# Minibinder design against a Halotalea alkalilenta cupin

The target was the cupin type-2 domain-containing protein from Halotalea alkalilenta.

Target sequence: MKAPLPLAPQRFEFFTPAGGVPNNPRLPLLLYSQIVPAGIVDRASYFERLFRANGWPPQWRWGMFDFDHYHPNTHEALGVFSGSAEVRLGGEQGRTIELRAGDALLIPAGVGHRALAAADHFSMVGAYPTGYSPETLRDTEVDRLAAARRSIAALPMPCSDPVLGPGELRRFWPSS

Starting binder sequence: MLRKSFEEAAAEYARRGYKSSPESIRKAYEAYRALRRRGVSFNDAAQKASRYLDSEPELYLFLRIFGLLE

Predicted complex (target, then binder):
């Protein structure tokens, strides 16, 4: 008998610009619901070990900014270790979802995101592929959009899915 | 207010490639502290401090340097 596999991630497509965020014309955002194994008490350390093992070294522990923002120079993995939040993905006309402790999120470069409301000490681990750290741009910085789109288009495919591991990201993210 | 403290924070920022100036870090700290003195929550005060910083790692480092994580 083999261990249960993680749930397949839910995909969200934010392929067109919205409200000052460029979004990503090729890559879906991936939501991995409730992926922390039963019996893990310290979810933050679990996410840090998981992301680091998959080549996404963690850089911070905090919530999510309450303004629409995006990262033009890197993809982002998030692991929710405490509380919950309502978040908006994809900018002004995007999708509102609830994130809860145990959830992970893979945000393609350029995809807008923001917290709308947070509860119970909402906190996440933030992580990026080896060699990357986020530049953070706001929906109001429209003069930076052209440069941001060039940066987004130039990003290489990460070697690993931050949750599922080596080779798995190609199941969801198209090459070039 | 310790000017040396903000210069030291900016030096730590620079080692990581972060661009925020000592002045921006000071403004983040003053905004955070003013709100906390008024009873505003940790999360809301950190949200306001972030207006003076450039990224999530910069905010996280700010909170660590000044012993503000909760």
């Amino acid at each position: 008998m083999k261990a249960p596999l993680p749930l397949a991630p839910q995909r969200f497509e934010f392929f067109t610009p919205a409200g000052g965020v460029p979004n990503n014309p090729r890559l879906p955002l991936l939501l991995y619901s409730q992926i922390v194994p039963a019996g893990i008490v310290d979810r933050a350390s679990y996410f840090e070990r998981l992301f680091r093992a998959n080549g996404w070294p963690p850089q911070w522990r905090w919530g999510m900014f309450d303004f629409d923002h995006y990262h033009p120079n890197t993809h982002e993995a998030l692991g929710v270790f405490s509380g919950s939040a309502e978040v908006r993905l994809g900018g002004e006309q995007g999708r509102t979802i609830e994130l809860r402790a145990g959830d992970a999120l893979l945000i393609p470069a350029g995809v807008g995101h923001r917290a709308l409301a947070a509860a119970d000490h909402f906190s996440m681990v933030g992580a990026y592929p080896t060699g990357y750290s986020p530049e953070t741009l706001r929906d109001t910085e429209v003069d930076r959009l052209a440069a941001a789109r060039r940066s987004i288009a130039a990003l290489p495919m990460p070697c690993s899915d931050p949750v599922l591991g080596p080779g798995e990201l190609r199941r969801f993210w198209p090459s070039s | 207010m310790l000017r040396k403290s903000f210069e030291e924070a900016a030096a730590e920022y620079a080692r990581r490639g972060y661009k925020s100036s000592p002045e921006s870090i000071r403004k983040a700290y003053e905004a955070y502290r003013a709100l906390r003195r008024r009873g505003v929550s940790f999360n809301d005060a950190a949200q306001k401090a972030s207006r003076y910083l450039d990224s999530e790692p910069e905010l996280y480092l700010f909170l660590r340097i000044f012993g503000l994580l909760e």

All structures and effects on binding described here were computed, and none was tested by experiment.

## Helix 3 and the target's Trp62

Step 1 applied p.Ala46Gly to the starting design, and predicted binding was stronger. The binder's Ala46, in helix 3, had rested against the target's Trp62, which the glycine only grazed. Elsewhere, binder Phe42 gained contact with target His121, binder Asn43 reached target Ala118, and binder Glu70 formed a hydrogen bond to His121. Removing the methyl group may have let the helix settle closer around the tryptophan. This design became the reference.

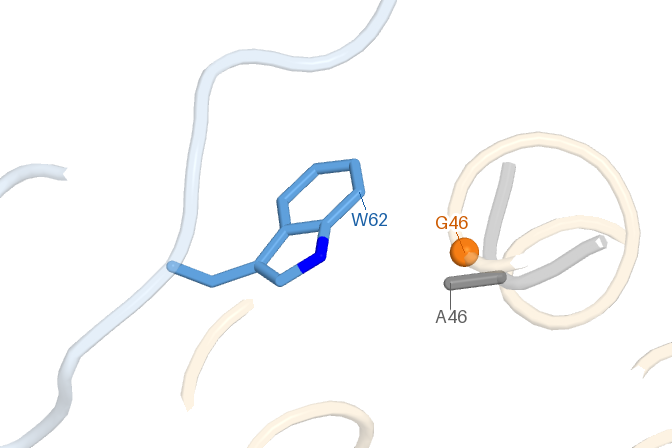
Close-up of p.Ala46Gly beside Trp62, with the old side chain in gray, the new residue in orange and the target in blue. Here and below, any dashes link polar atoms that lie close in one sampled model; the text counts only contacts that most of the models share.

In step 2, p.Gln47Asp was strongly disfavored by the calculation. The binder's Gln47 had lain against target Trp62, Phe65 and Asp66 and hydrogen-bonded to the backbone of Met64 and Asp66. The shorter aspartate exchanged all this for a hydrogen bond to Trp62, and it brought a negative charge close to Asp66. Binder Leu59 picked up target Phe65, but the new contacts of Asn43 and Glu70 disappeared. Lost backbone bonds and charge repulsion probably both contributed.

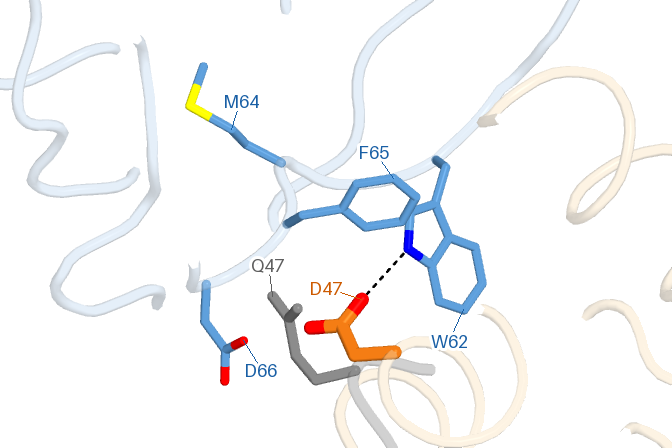
Close-up of p.Gln47Asp with target Trp62, Met64, Phe65 and Asp66.

Step 3 tried p.Gly46Met, and the predicted effect was strongly negative. Methionine restored direct packing on the target's Trp62, but binder Phe42 came away from both Trp62 and His121, and binder Asn43 left target Ala118. The long side chain seemed to act as a wedge, making its own contact at the expense of its neighbors'.

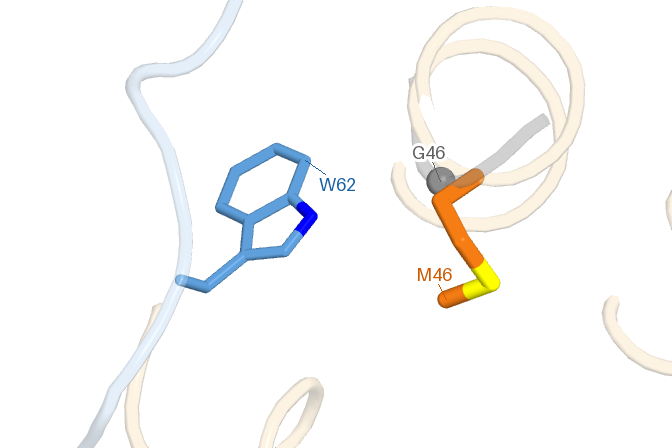
Close-up of p.Gly46Met with target Trp62.

## The aromatic patch of Trp60, Trp62 and Phe65

The change in step 4, p.Ser50Arg, was inferior to the reference by the score. The binder's Ser50, a turn further along helix 3, sat against target Phe65. Arginine kept that contact and extended to Phe67, so the larger footprint brought no benefit. The contacts did not explain the decline, although a long, charged side chain may have been awkward to accommodate there.

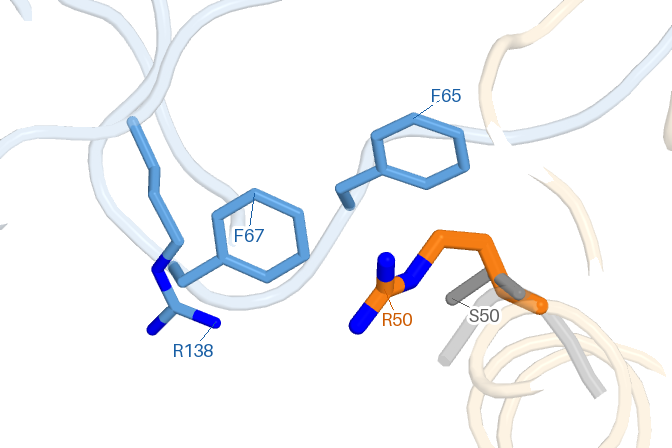
Close-up of p.Ser50Arg with target Phe65, Phe67 and Arg138.

With p.Leu63Met in step 5, predicted binding was weaker. In the reference, Leu63 of binder helix 4 was packed against the target's Trp62, whereas methionine made only glancing contact. Both side chains are hydrophobic, so shape was the likely difference, with branched leucine covering the ring better than the slim, flexible methionine.

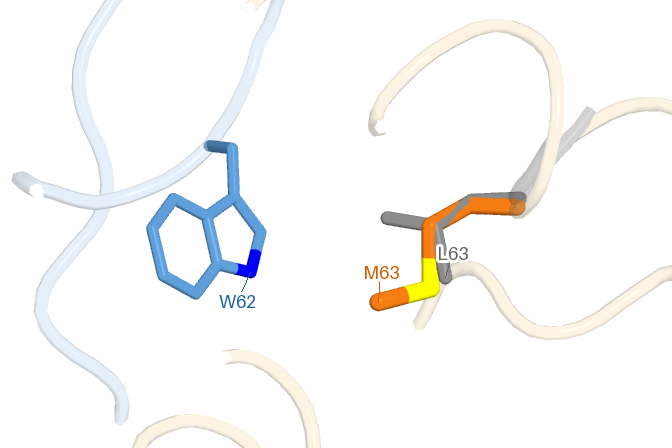
Close-up of p.Leu63Met with target Trp62.

Step 6 introduced p.Ser50Asp, which was far inferior by the score. Serine had touched the target's Phe65, but the variant could not be placed on the target with confidence, so its contacts could not be read. A carboxylate is costly to strip of water, and a phenyl ring would have offered little in return.

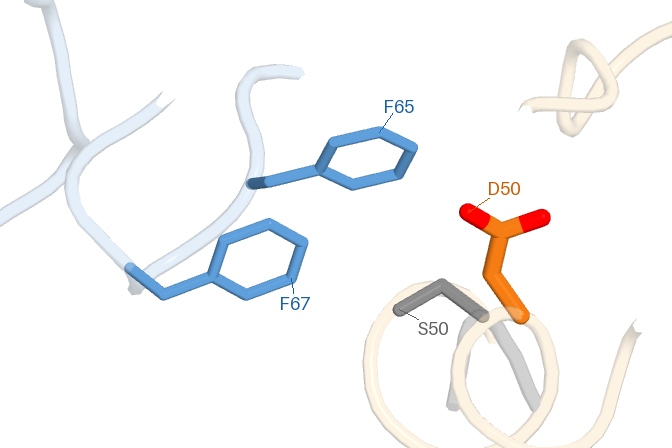
Close-up of p.Ser50Asp, laid onto the earlier design's pose, with target Phe65 and Phe67.

In step 7, p.Tyr60Met made predicted binding much weaker. The binder's Tyr60, in helix 4, had lain across target strand residues Gln59, Trp60 and Arg61. With methionine, no reliable binding pose emerged. This suggested that hydrophobic character alone was insufficient, and that the broad ring of tyrosine, perhaps with its hydroxyl, helped to seat the helix.

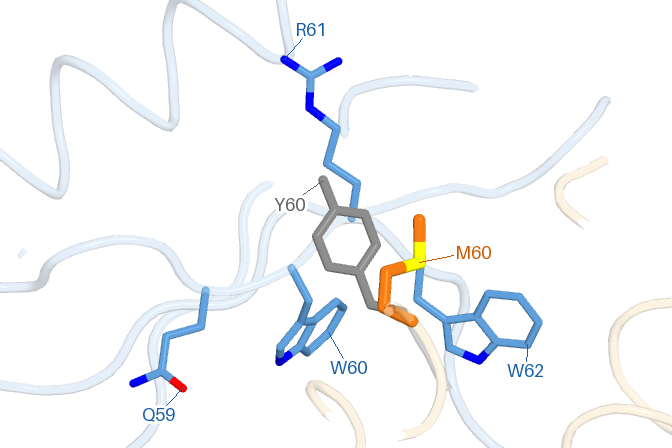
Close-up of p.Tyr60Met with target Gln59, Trp60, Arg61 and Trp62.

## The polar pocket and neighboring loops

The calculation disfavored the change in step 8, p.Glu56Gln. Glu56 of binder helix 4 had hydrogen-bonded to target His69, His71 and Thr136 while lying against Trp60 and Phe65. Glutamine kept the aromatic contacts and added Trp62, but replaced that polar network with a bond to the backbone of target Gly63. The carboxylate's bonds to the histidines and threonine apparently outweighed any repulsion from the target's nearby Glu76.

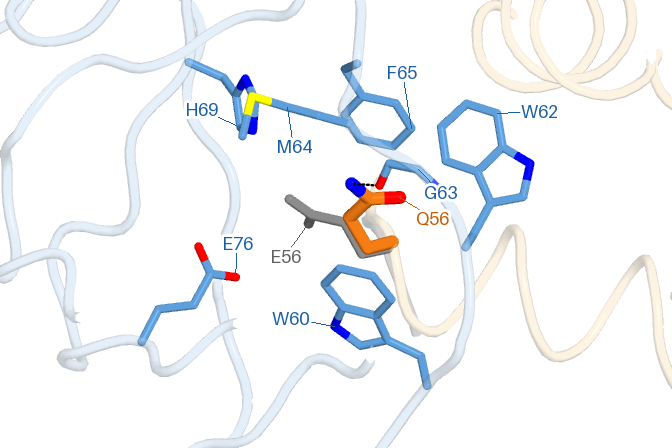
Close-up of p.Glu56Gln with target Trp60, Trp62, Gly63, Met64, Phe65, His69 and Glu76.

For p.Arg51Trp, in step 9, the predicted effect was negative. The binder's Arg51, in helix 3, had formed a salt bridge with target Asp66 and leaned on Phe67, despite being close to the like-charged Arg138. Tryptophan lay against Arg138 instead and gave up both earlier partners. Relief from the repulsion seemingly did not compensate for those losses.

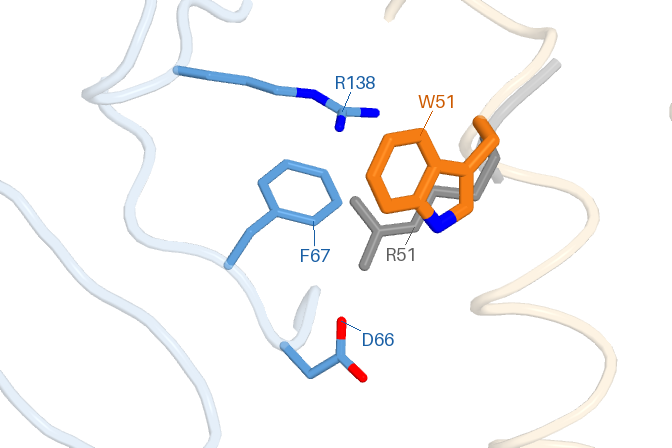
Close-up of p.Arg51Trp with target Asp66, Phe67 and Arg138.

Step 10 tested p.Asp54Ile, and predicted binding was weaker. Asp54, in the binder loop between helices 3 and 4, had only brushed target Thr136, and isoleucine brushed Thr136 and Phe65. Such marginal contacts did not account for the result. A branched, hydrophobic residue may simply have suited the loop less well than aspartate, which is common in turns.

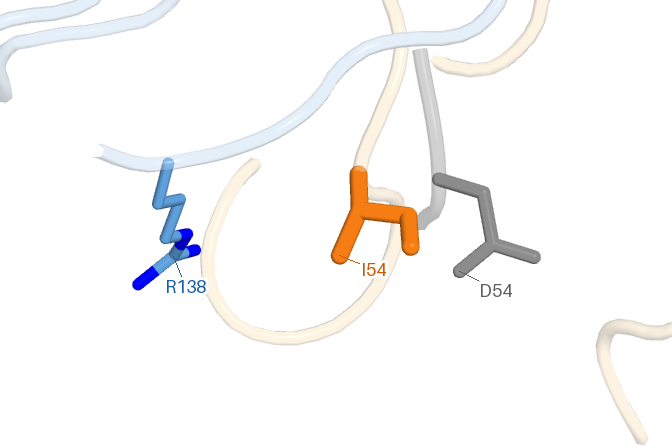
Close-up of p.Asp54Ile with target Arg138.

In step 11, p.Pro57Ala was inferior by the score. The binder's Pro57, near the start of helix 4, had nestled against target Trp60 and Pro134. Alanine kept only a faint touch on Trp60, and the adjacent binder Glu56 lost its hydrogen bond to target His71. The proline ring probably both supplied packing surface and helped to aim the glutamate.

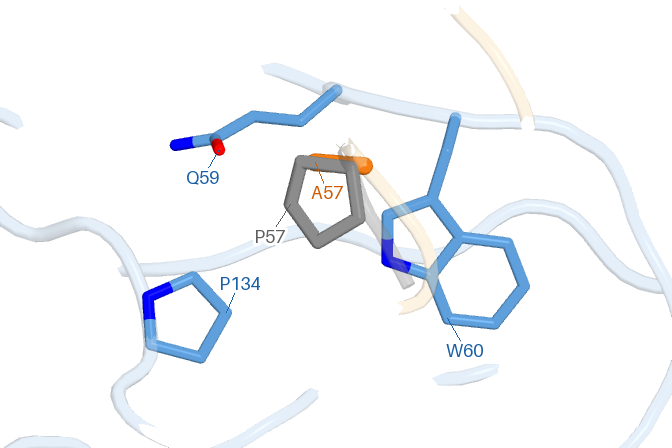
Close-up of p.Pro57Ala with target Gln59, Trp60 and Pro134.

## Along the target's Gln59 to Asp66 segment

Predicted binding was much weaker after p.Gln47Met in step 12. Methionine still lay against target Phe65 and Asp66, but it lost Trp62 and could not reproduce the glutamine's hydrogen bonds to the backbone of Met64 and Asp66. Binder Phe42 also left target His121, and binder Asn43 lost both Ala118 and a bond to the backbone of Phe122. Since aspartate offered polarity without reach and methionine reach without an amide, the position appeared to need both.

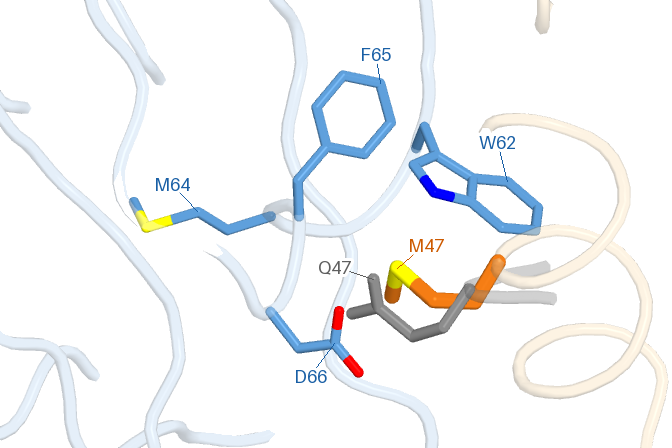
Close-up of p.Gln47Met with target Trp62, Met64, Phe65 and Asp66.

Step 13, p.Tyr60Arg, had a large negative predicted effect. In place of the tyrosine's packing on target Gln59, Trp60 and Arg61, there was again no dependable pose to examine. A positive charge near Arg61 could have been unfavorable, but neutral methionine had fared similarly, which made the missing aromatic ring the simpler shared explanation.

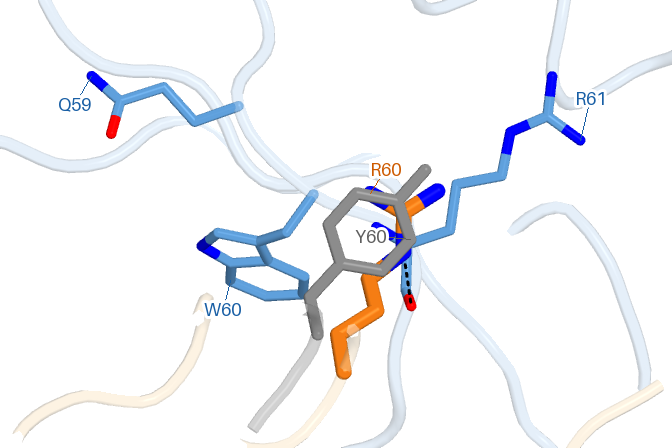
Close-up of p.Tyr60Arg with target Gln59, Trp60 and Arg61.

## Helix 3 and its flanking contacts

The change in step 14, p.Phe42Tyr, was favored by the calculation. Like phenylalanine, the tyrosine in binder helix 3 packed against target Trp62 and His121. Binder Asn43 meanwhile lost its contacts with target Ala118 and the backbone of Phe122, which suggested that these were dispensable. No new contact explained the gain, though the hydroxyl may have suited the partly polar surroundings of the histidine. This design, carrying Tyr42 and Gly46, became the reference.

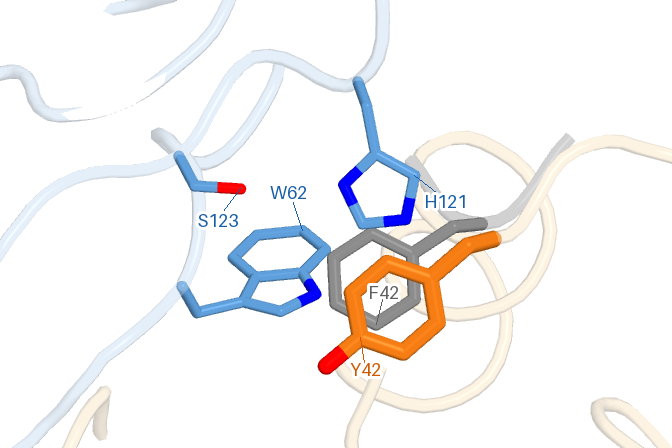
Close-up of p.Phe42Tyr with target Trp62, His121 and Ser123.

In step 15, p.Ser55Gly was far inferior to the new reference by the score. Ser55, in the binder loop leading into helix 4, had made only light contact with target Phe65, Pro134 and Thr136, yet the glycine variant had no trustworthy pose. So little contact hardly explained so large an effect. Serine often caps the start of a helix, and a flexible glycine may have loosened the segment presenting binder Glu56 and Pro57.

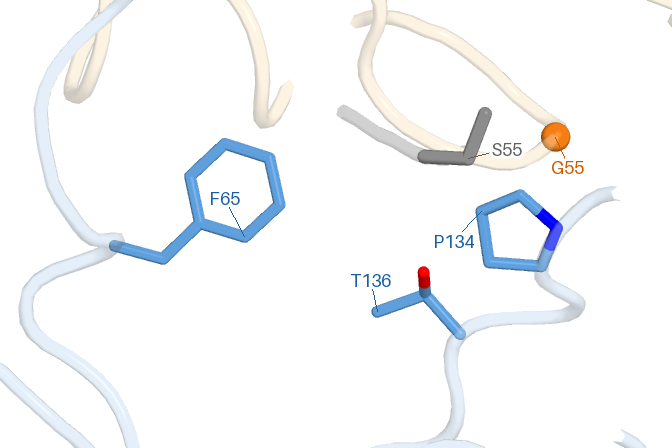
Close-up of p.Ser55Gly, laid onto the earlier design's pose, with target Phe65, Pro134 and Thr136.

Step 16 made the change p.Ser50Thr, and its predicted effect was negative. Threonine rested on target Phe65 as serine had, but the neighboring binder Arg51 lost contact with target Phe67. The extra methyl group may have shifted the local fit. Taken with the arginine and aspartate variants, this pointed to a snug site best served by a small, uncharged side chain.

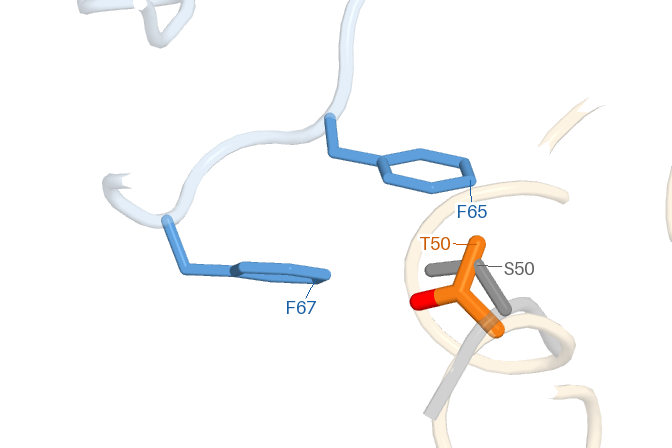
Close-up of p.Ser50Thr with target Phe65 and Phe67.

The calculation heavily disfavored p.Gly46Asp in step 17. Glycine had just skimmed the target's Trp62, and with aspartate the binder's placement became uncertain. The change would have pressed both bulk and charge against the ring. Alanine, methionine and aspartate had all fared worse than glycine, consistent with a position that needed to leave room for the tryptophan.

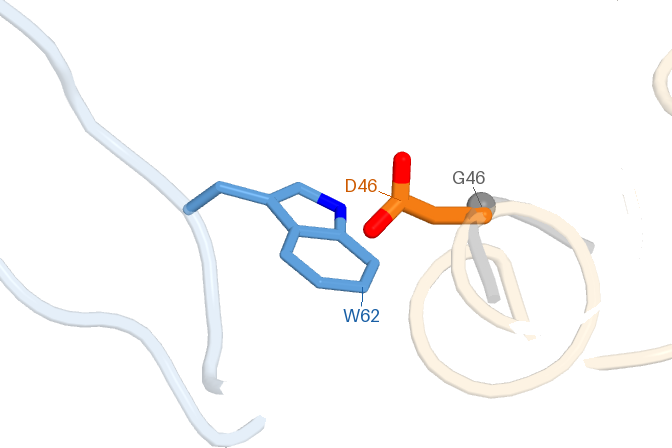
Close-up of p.Gly46Asp, laid onto the earlier design's pose, with target Trp62.

With p.Tyr42Gln in step 18, predicted binding was weaker. Tyrosine had lain against target Trp62 and His121, whereas glutamine found no stable partner. Binder Tyr60 also lost target Gln59, and binder Glu70 lost its hydrogen bond to His121. Both phenylalanine and tyrosine had held the contacts at position 42, so the ring was probably essential to them, with polarity alone a poor substitute.

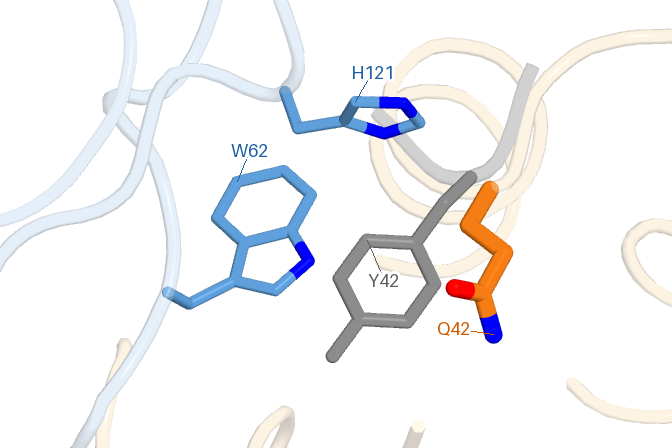
Close-up of p.Tyr42Gln with target Trp62 and His121.

## The resulting interface

The best design overall was the reference from step 14, which carried p.Phe42Tyr and p.Ala46Gly. It was superior to the starting design by the score, and its interface was modeled with confidence.

Final binder sequence: MLRKSFEEAAAEYARRGYKSSPESIRKAYEAYRALRRRGVSYNDAGQKASRYLDSEPELYLFLRIFGLLE

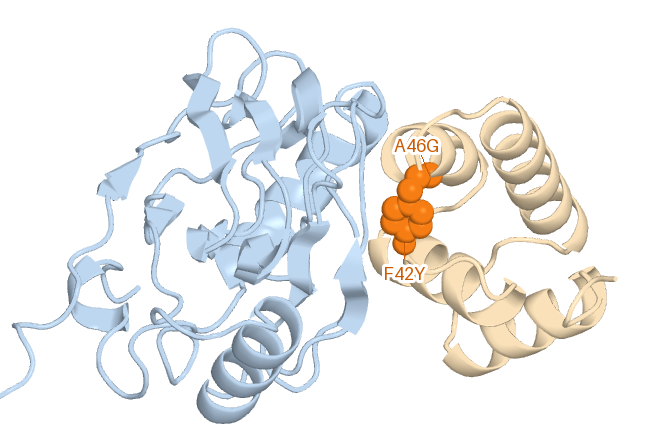
The whole final complex, with the target in pale blue, the binder in pale orange and the side chains that differ from the start as orange spheres.

The predictions favored a binder that fitted closely around the target's Trp60, Trp62 and Phe65. Around Trp62, they preferred an aromatic ring at binder position 42, tyrosine over phenylalanine, with glycine at 46 to leave space and leucine at 63. Binder Leu59 also lay on that ring, although it was never varied. Target Trp60 was best met by the binder's Pro57 and Tyr60, and Phe65 by a small serine at 50.

The favored polar contacts were specific. Binder Gln47 reached the backbone of target Met64 and Asp66, binder Arg51 paired with Asp66, and binder Glu56 bonded to target His69, His71 and Thr136. Asp54 and Ser55 in the binder loop were also preferred to their replacements, despite having little direct contact.

The calculations argued against added bulk or charge at binder positions 46 and 50, loss of the rings at 42, 57 and 60, and glycine at 55. They also disfavored trading the polar partners of positions 47, 51 and 56 for other contacts, even where that removed a nearby like charge.